The surface covered by the binder ran along an exposed β-strand edge and across the largely hydrophobic face of the adjoining sheet, with charged and polar residues at either end. It belonged to a eumetazoan reverse transcriptase/retrotransposon-derived protein with an RNase H-like domain.

Target sequence: MGHVLSGRGIGPADVKVKAVVEAREPRTSAEVRSFLGLVNYSARFISDLATISAPLRALTRKDATFTWGKDEQRSFDELKRRLANAETLGYYDKSALTKVIADASPVGLGAVLIQEQNGEMRIISYASRSLSDTERRYSQTEKRL

Starting 63-residue minibinder: MSEIELFLKAVNARLDAALPELDRLAREGKPLELEIGPSEAEQMAGMTDDESTEFYERLSRRQ

None of these binders was made or assayed; structures and outcomes alike were computed. The binder laid its first helix across the sheet and paired its strand with the exposed edge. Each mutant was built on the baseline, the best design up to that point.

Leu8Ser+Asn12Gln changed two residues of that helix: Leu8 rested on target Ser125, and Asn12 grazed Ala127 and Ser128. In the model, this variant looked like a worse binder than the baseline. Neither new residue held a contact, the binder shifted, and its salt bridge to target Lys94 disappeared. Losing the leucine's bulk may have unseated the helix.

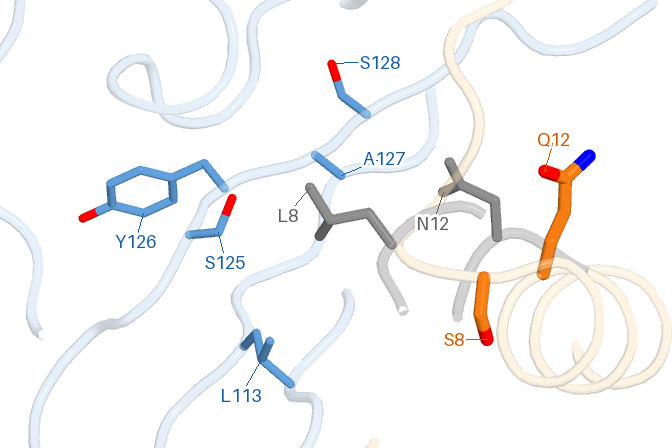
Leu8Ser+Asn12Gln, with old side chains gray, new ones orange, and target residues including Ser125, Ala127 and Ser128 blue. These views use one predicted model apiece and draw its polar contacts as dashes; only those that persist from model to model count as bonds in the text.

Ile4Thr+Phe7Leu replaced an isoleucine lying against target Arg44 and Tyr92 and a ring set among Tyr92, Thr98 and Leu113. The modeled binder appeared to hold about as tightly. Leu7 kept the ring's partners, so an aromatic seemed unnecessary there, while Thr4 only brushed the target.

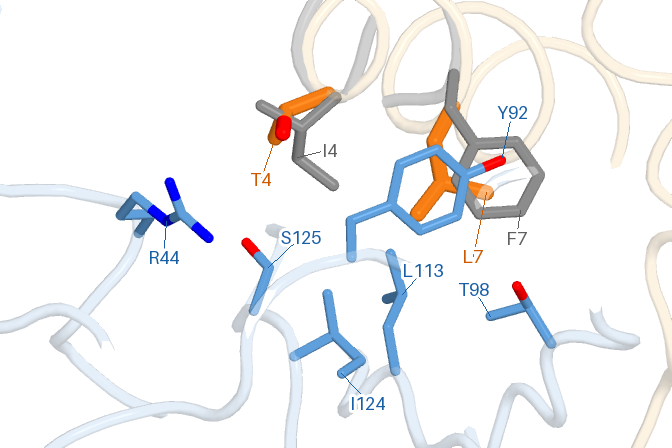
Ile4Thr+Phe7Leu beside target Arg44, Tyr92, Thr98 and Leu113.

In Ala26Ser+Glu33Asn+Ile36Leu, the alanine had skimmed target Ala104 and Arg144, the glutamate had leaned on Ile101, and the isoleucine had made a backbone hydrogen bond with Thr98. The modeling suggested much looser binding. No reliable placement emerged, so contacts could not identify the cause.

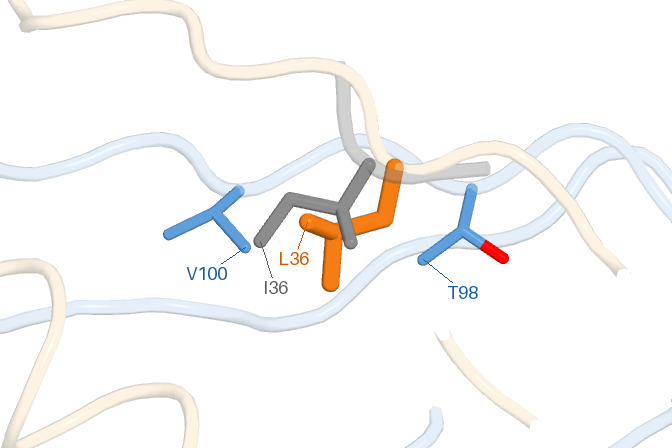
Ile36Leu near target Thr98 and Val100.

Phe7Leu+Asp23Val again exchanged the ring among target Tyr92, Thr98 and Leu113, and replaced an aspartate hydrogen-bonded to Ser139. Predicted affinity was gained, and this became the baseline. Leu7 kept its site, Val23 lay against Ser139, and binder Leu15 and Ala26 settled onto target Ala102 and Ala104. Valine may have spared the cost of desolvating a carboxylate, though it was never tried alone.

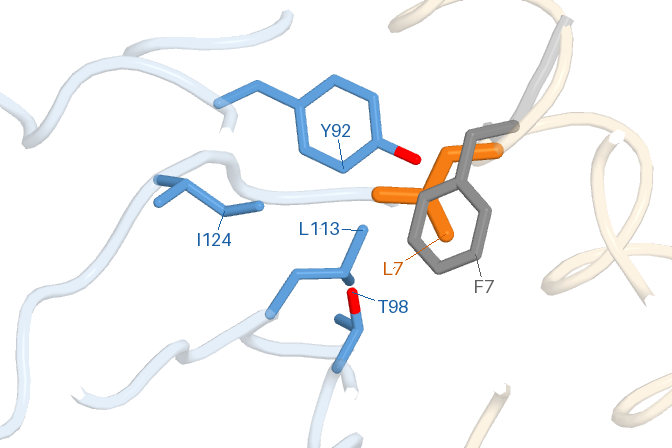
Phe7Leu among target Tyr92, Thr98 and Leu113.

Glu3Asp+Leu19Phe+Ala41Pro involved a glutamate salt-bridged to target Lys94, a leucine on Leu109, Leu131 and Glu135, and a second-helix alanine just reaching Tyr92. The mutant was predicted to rank above the baseline as a binder, and replaced it. Asp3 kept the bridge, Pro41 stayed peripheral, and Phe19 added target Tyr138 to the leucine's partners. The larger ring plausibly filled that patch better, but the gain belonged to the three together.

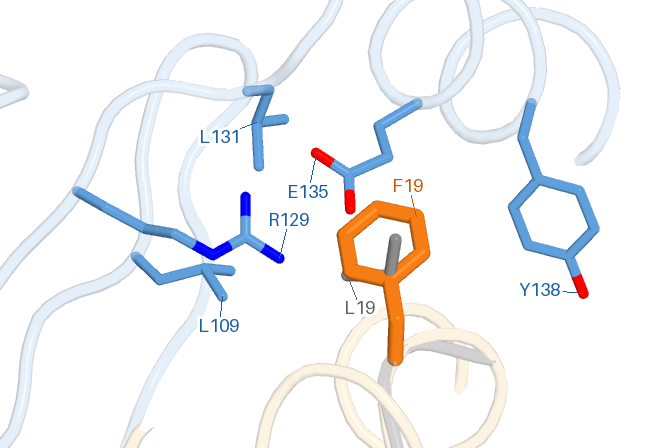
Leu19Phe with target Leu109, Leu131, Glu135 and Tyr138.

Leu15Met+Ile36Val altered a mid-helix leucine on target Ala102 and the strand residue paired with Thr98. The computed interaction was essentially unaffected. Met15 additionally reached target Leu109, and Val36 preserved the backbone bond; any benefit from one may have been offset by the other.

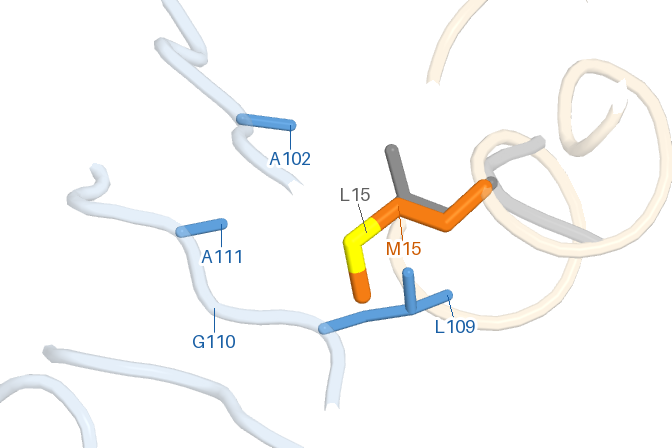
Leu15Met beside target Ala102 and Leu109.

Ala26Gln+Ile36Lys put long polar side chains where alanine met target Ala104 and isoleucine paired with Thr98. The variant looked like a far worse binder in the prediction. It had no dependable docking position; crowding at 26 or charge at 36 could have been responsible.

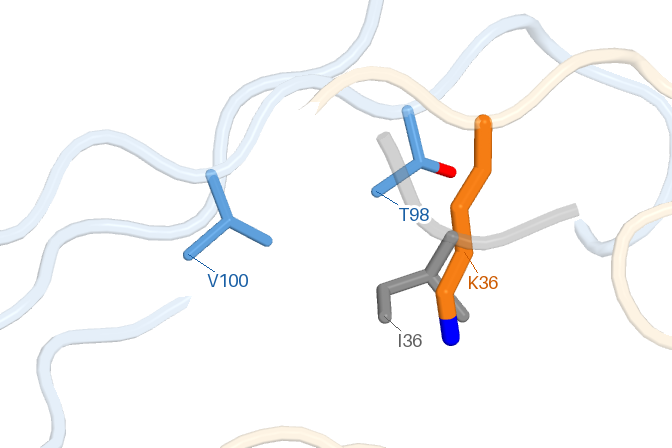
Ile36Lys near target Thr98 and Val100.

Ile4Met+Asp16Thr replaced an isoleucine on target Tyr92 and an aspartate that bridged to Arg129 but sat near the like charge of Glu135. In the model, the binder appeared to bind just as tightly, and the baseline stood. Met4 added target Ser125, and Thr16 hydrogen-bonded to Arg129. Giving up both an attraction and a repulsion may have left little net change.

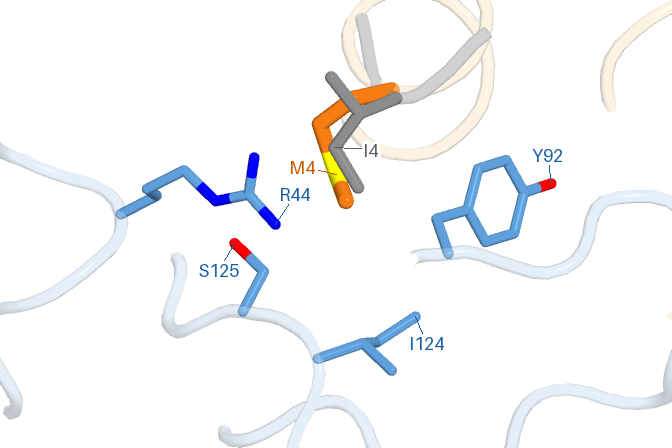
Ile4Met with target Arg44, Tyr92 and Ser125.

Arg27Lys+Glu35Asp conserved both charges. The arginine had hydrogen-bonded to the backbone of target Ser139 and Glu142 and formed a salt bridge with the latter, while the glutamate lay on Leu97. The modeled complex suggested no real change in binding. Lys27 kept the Ser139 bond but lost those to Glu142, and Asp35 found a salt bridge to target Lys99, perhaps in compensation.

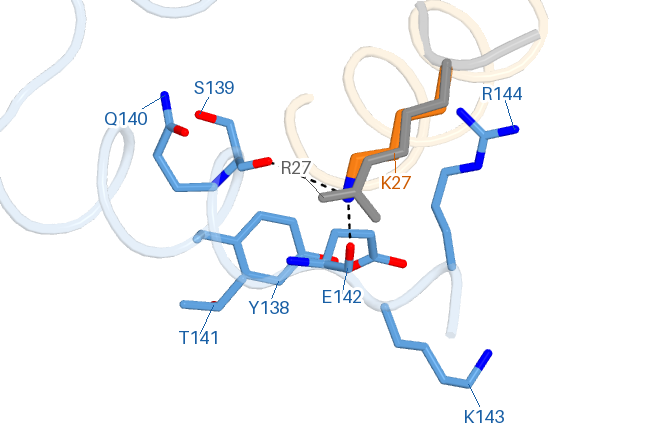
Arg27Lys beside target Ser139, Glu142 and Lys143.

Leu7Met+Leu34Asn changed one leucine among target Tyr92, Thr98 and Leu113 and another, in the strand, against Val100. Predicted affinity was lost. Met7 kept the same neighbors, whereas Asn34 retained the backbone bond to Val100 without the side-chain packing, suggesting that the strand needed hydrophobic contact as well as pairing.

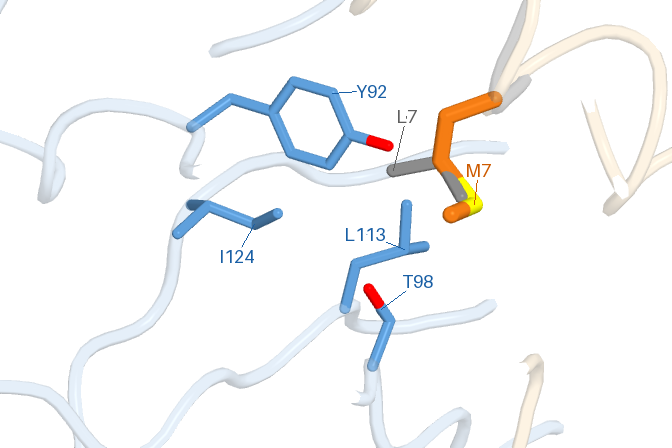
Leu7Met among target Tyr92, Thr98 and Leu113.

Leu15Met+Asp16Thr combined two earlier substitutions, at the leucine on target Ala102 and the aspartate near Arg129 and Glu135. The prediction ranked this binder above the baseline, and both were carried forward. Met15 extended to Leu109, and Thr16 bonded to Arg129 without repelling Glu135. The same contacts had appeared in neutral mutants, so either the pair worked together or their earlier companions had masked a benefit.

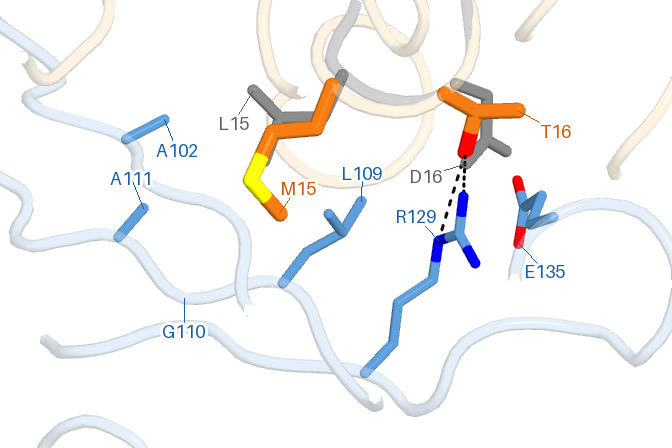
Leu15Met+Asp16Thr with target Ala102, Leu109, Arg129 and Glu135.

Thr16Tyr+Arg27Tyr placed rings where threonine bonded to target Arg129 and arginine to the backbone of Ser139, Glu142 and Lys143. The modeled interaction suffered. Tyr16 lay against Arg129 and Glu135, and Tyr27 against Lys143, but this packing apparently did not repay the lost hydrogen bonds.

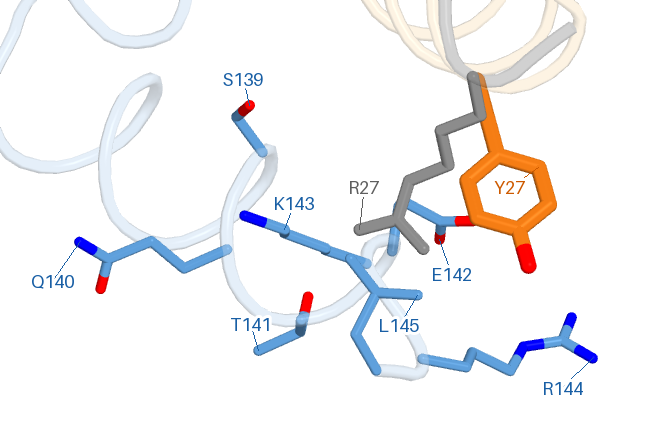
Arg27Tyr beside target Ser139, Glu142 and Lys143.

In Val11Gly+Arg14Tyr+Leu59Lys, only the valine had steadily touched the target, at Val100 and Leu113. The modeled variant looked like a much worse binder. None of the new residues engaged, and the binder moved, shedding contacts near its N-terminus. Glycine probably left a cavity and weakened the helix, although the other substitutions could have disturbed the fold.

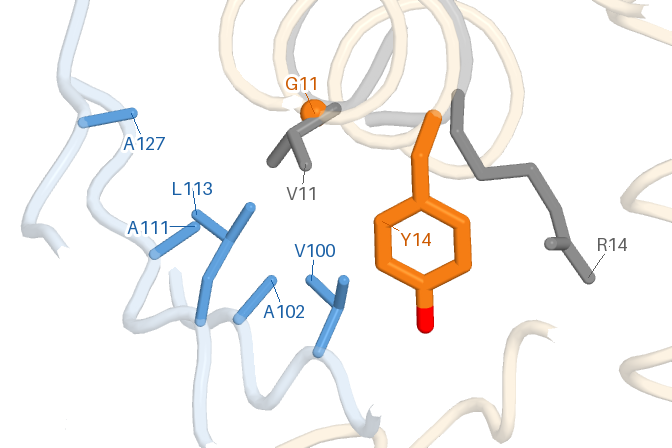
Val11Gly+Arg14Tyr near target Val100, Ala102 and Leu113.

Ile4Thr+Pro20Leu+Pro41Arg replaced the isoleucine on target Arg44 and Tyr92, a proline on Tyr138, and another grazing Tyr92. The binder appeared to bind far less tightly in the model. Thr4 made only glancing contact and Leu20 left Tyr138, while Arg41 gained hydrogen bonds to target Tyr92 and the Lys94 backbone. Lost packing or altered helix geometry may have outweighed those bonds.

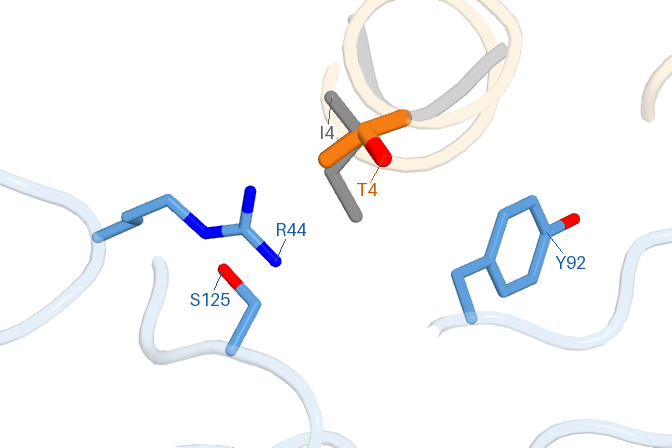
Ile4Thr with target Arg44, Tyr92 and Ser125.

Asp3Ala+Met15Gly cut back the aspartate bridged to target Lys94 and the methionine on Ala102 and Leu109. The modeling suggested greatly loosened binding. The binder could not be placed with confidence, plausibly because two anchors were gone and glycine made the helix more flexible.

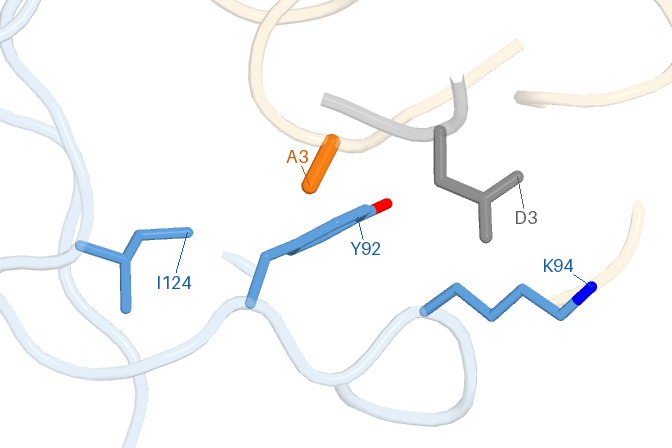
Asp3Ala, superimposed on the earlier design's pose, near target Tyr92 and Lys94.

Arg27Leu+Glu33Lys+Glu35Asp changed the arginine gripping the target backbone around Glu142, one glutamate skimming Lys99 and Val100, and another on Leu97. Much predicted affinity was lost, and no trustworthy complex resulted. Leucine's inability to make side-chain hydrogen bonds, and a new positive charge near target Lys99, were both possible causes.

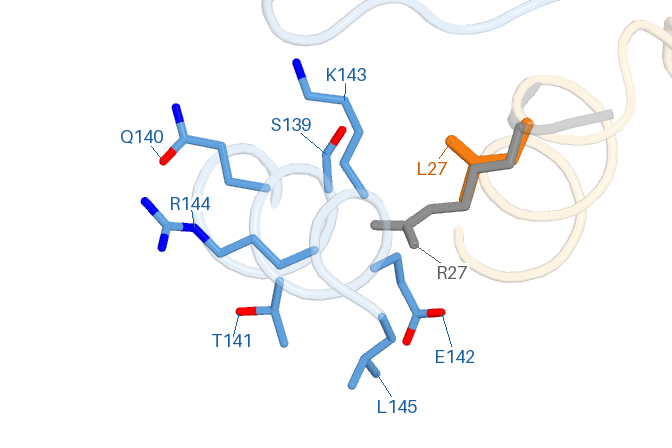
Arg27Leu beside target Ser139, Glu142 and Lys143.

Leu7Trp+Leu34Met+Pro41Met replaced the leucine among target Tyr92, Thr98 and Leu113, the leucine on Val100, and the proline at the edge of Tyr92. The mutant was predicted to rank far below the baseline. All three positions kept their contacts, but binder Ile4 came off Tyr92. Tryptophan may have been too bulky, though the contacts hardly explained so large a drop.

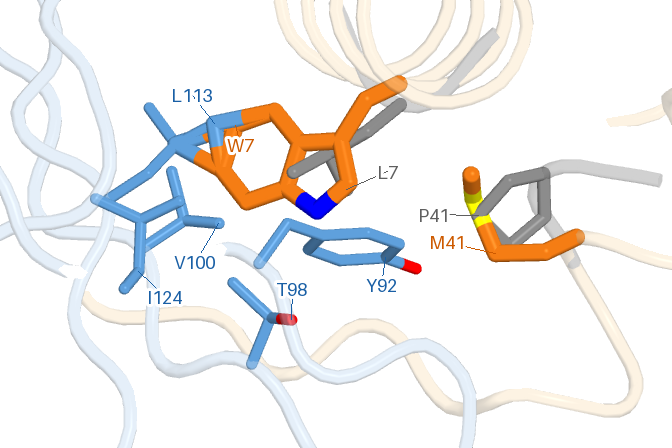
Leu7Trp+Pro41Met with target Tyr92, Thr98 and Leu113.

Ile36Leu+Arg62Ala changed the strand residue paired with target Thr98 and a third-helix arginine with no lasting target contact. The predicted interaction suffered. The backbone bond persisted and Ala62 stayed clear, so the contacts offered no explanation. Position 36 may have preferred β-branched residues, which favor strands, consistent with the earlier tolerance of valine.

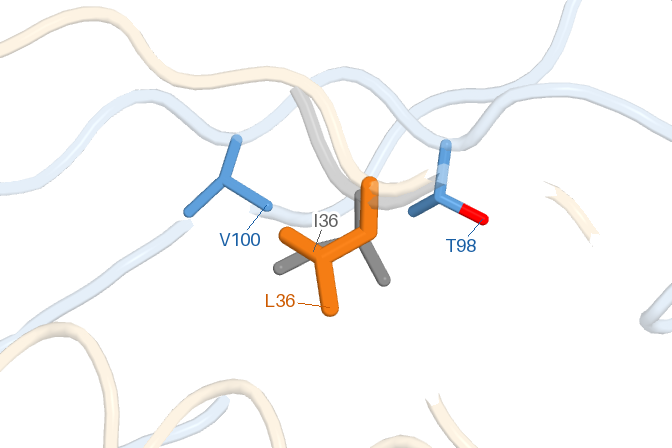
Ile36Leu beside target Thr98 and Val100.

Leu25Ala+Gly37Thr altered a helix leucine that did not engage the target and a loop glycine brushing target Leu97. The modeled variant looked like neither a better nor a worse binder. Both positions remained marginal to the interface, which probably explained their tolerance.

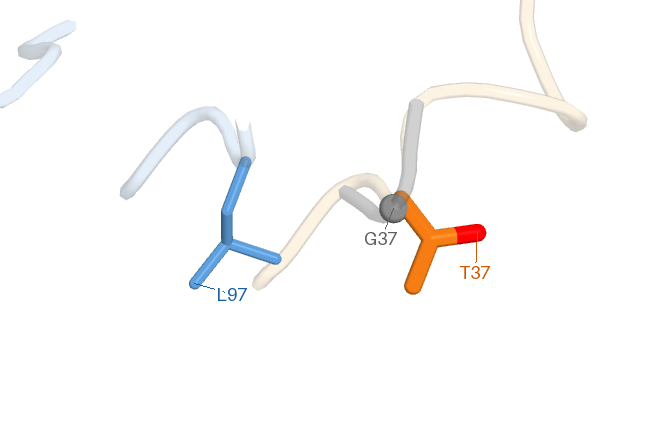
Gly37Thr near target Leu97.

The best design overall carried Glu3Asp+Phe7Leu+Leu15Met+Asp16Thr+Leu19Phe+Asp23Val+Ala41Pro. It was predicted to be a far better binder than the starting design, with a confidently modeled interface.

Final sequence: MSDIELLLKAVNARMTAAFPELVRLAREGKPLELEIGPSEPEQMAGMTDDESTEFYERLSRRQ

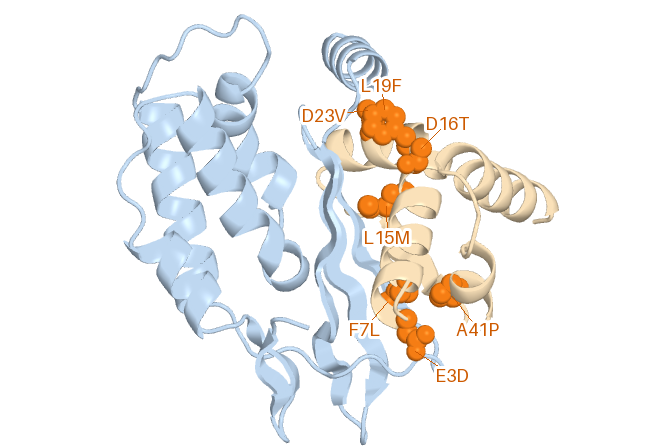
The final complex, with the target pale blue, the binder pale orange, and side chains differing from the start as orange spheres.

For this target, the predictions favored a continuous hydrophobic stripe along the binder's first helix. It ran from a medium-sized side chain at 7 against target Tyr92 and Leu113, through valine at 11 on Val100 and methionine at 15 on Ala102 and Leu109, to phenylalanine at 19 and valine at 23 around Tyr138. Binder Ile4, Pro20 and a small Ala26 completed that face. At the margins, the favored residues were polar: an acid at 3 for target Lys94, a neutral hydrogen-bonding residue at 16 between Arg129 and Glu135, and arginine or lysine at 27 for the backbone around Ser139.

The models also favored pairing binder residues 32, 34 and 36 with target Ala102, Val100 and Thr98, with a hydrophobic side chain at 34 and a β-branched one at 36. They disfavored mutants with glycine on the helix's contact face, serine at 8, tryptophan at 7, asparagine at 34, or tyrosine or leucine at 27. Because every mutant carried several substitutions, each of these single-position preferences remained an inference.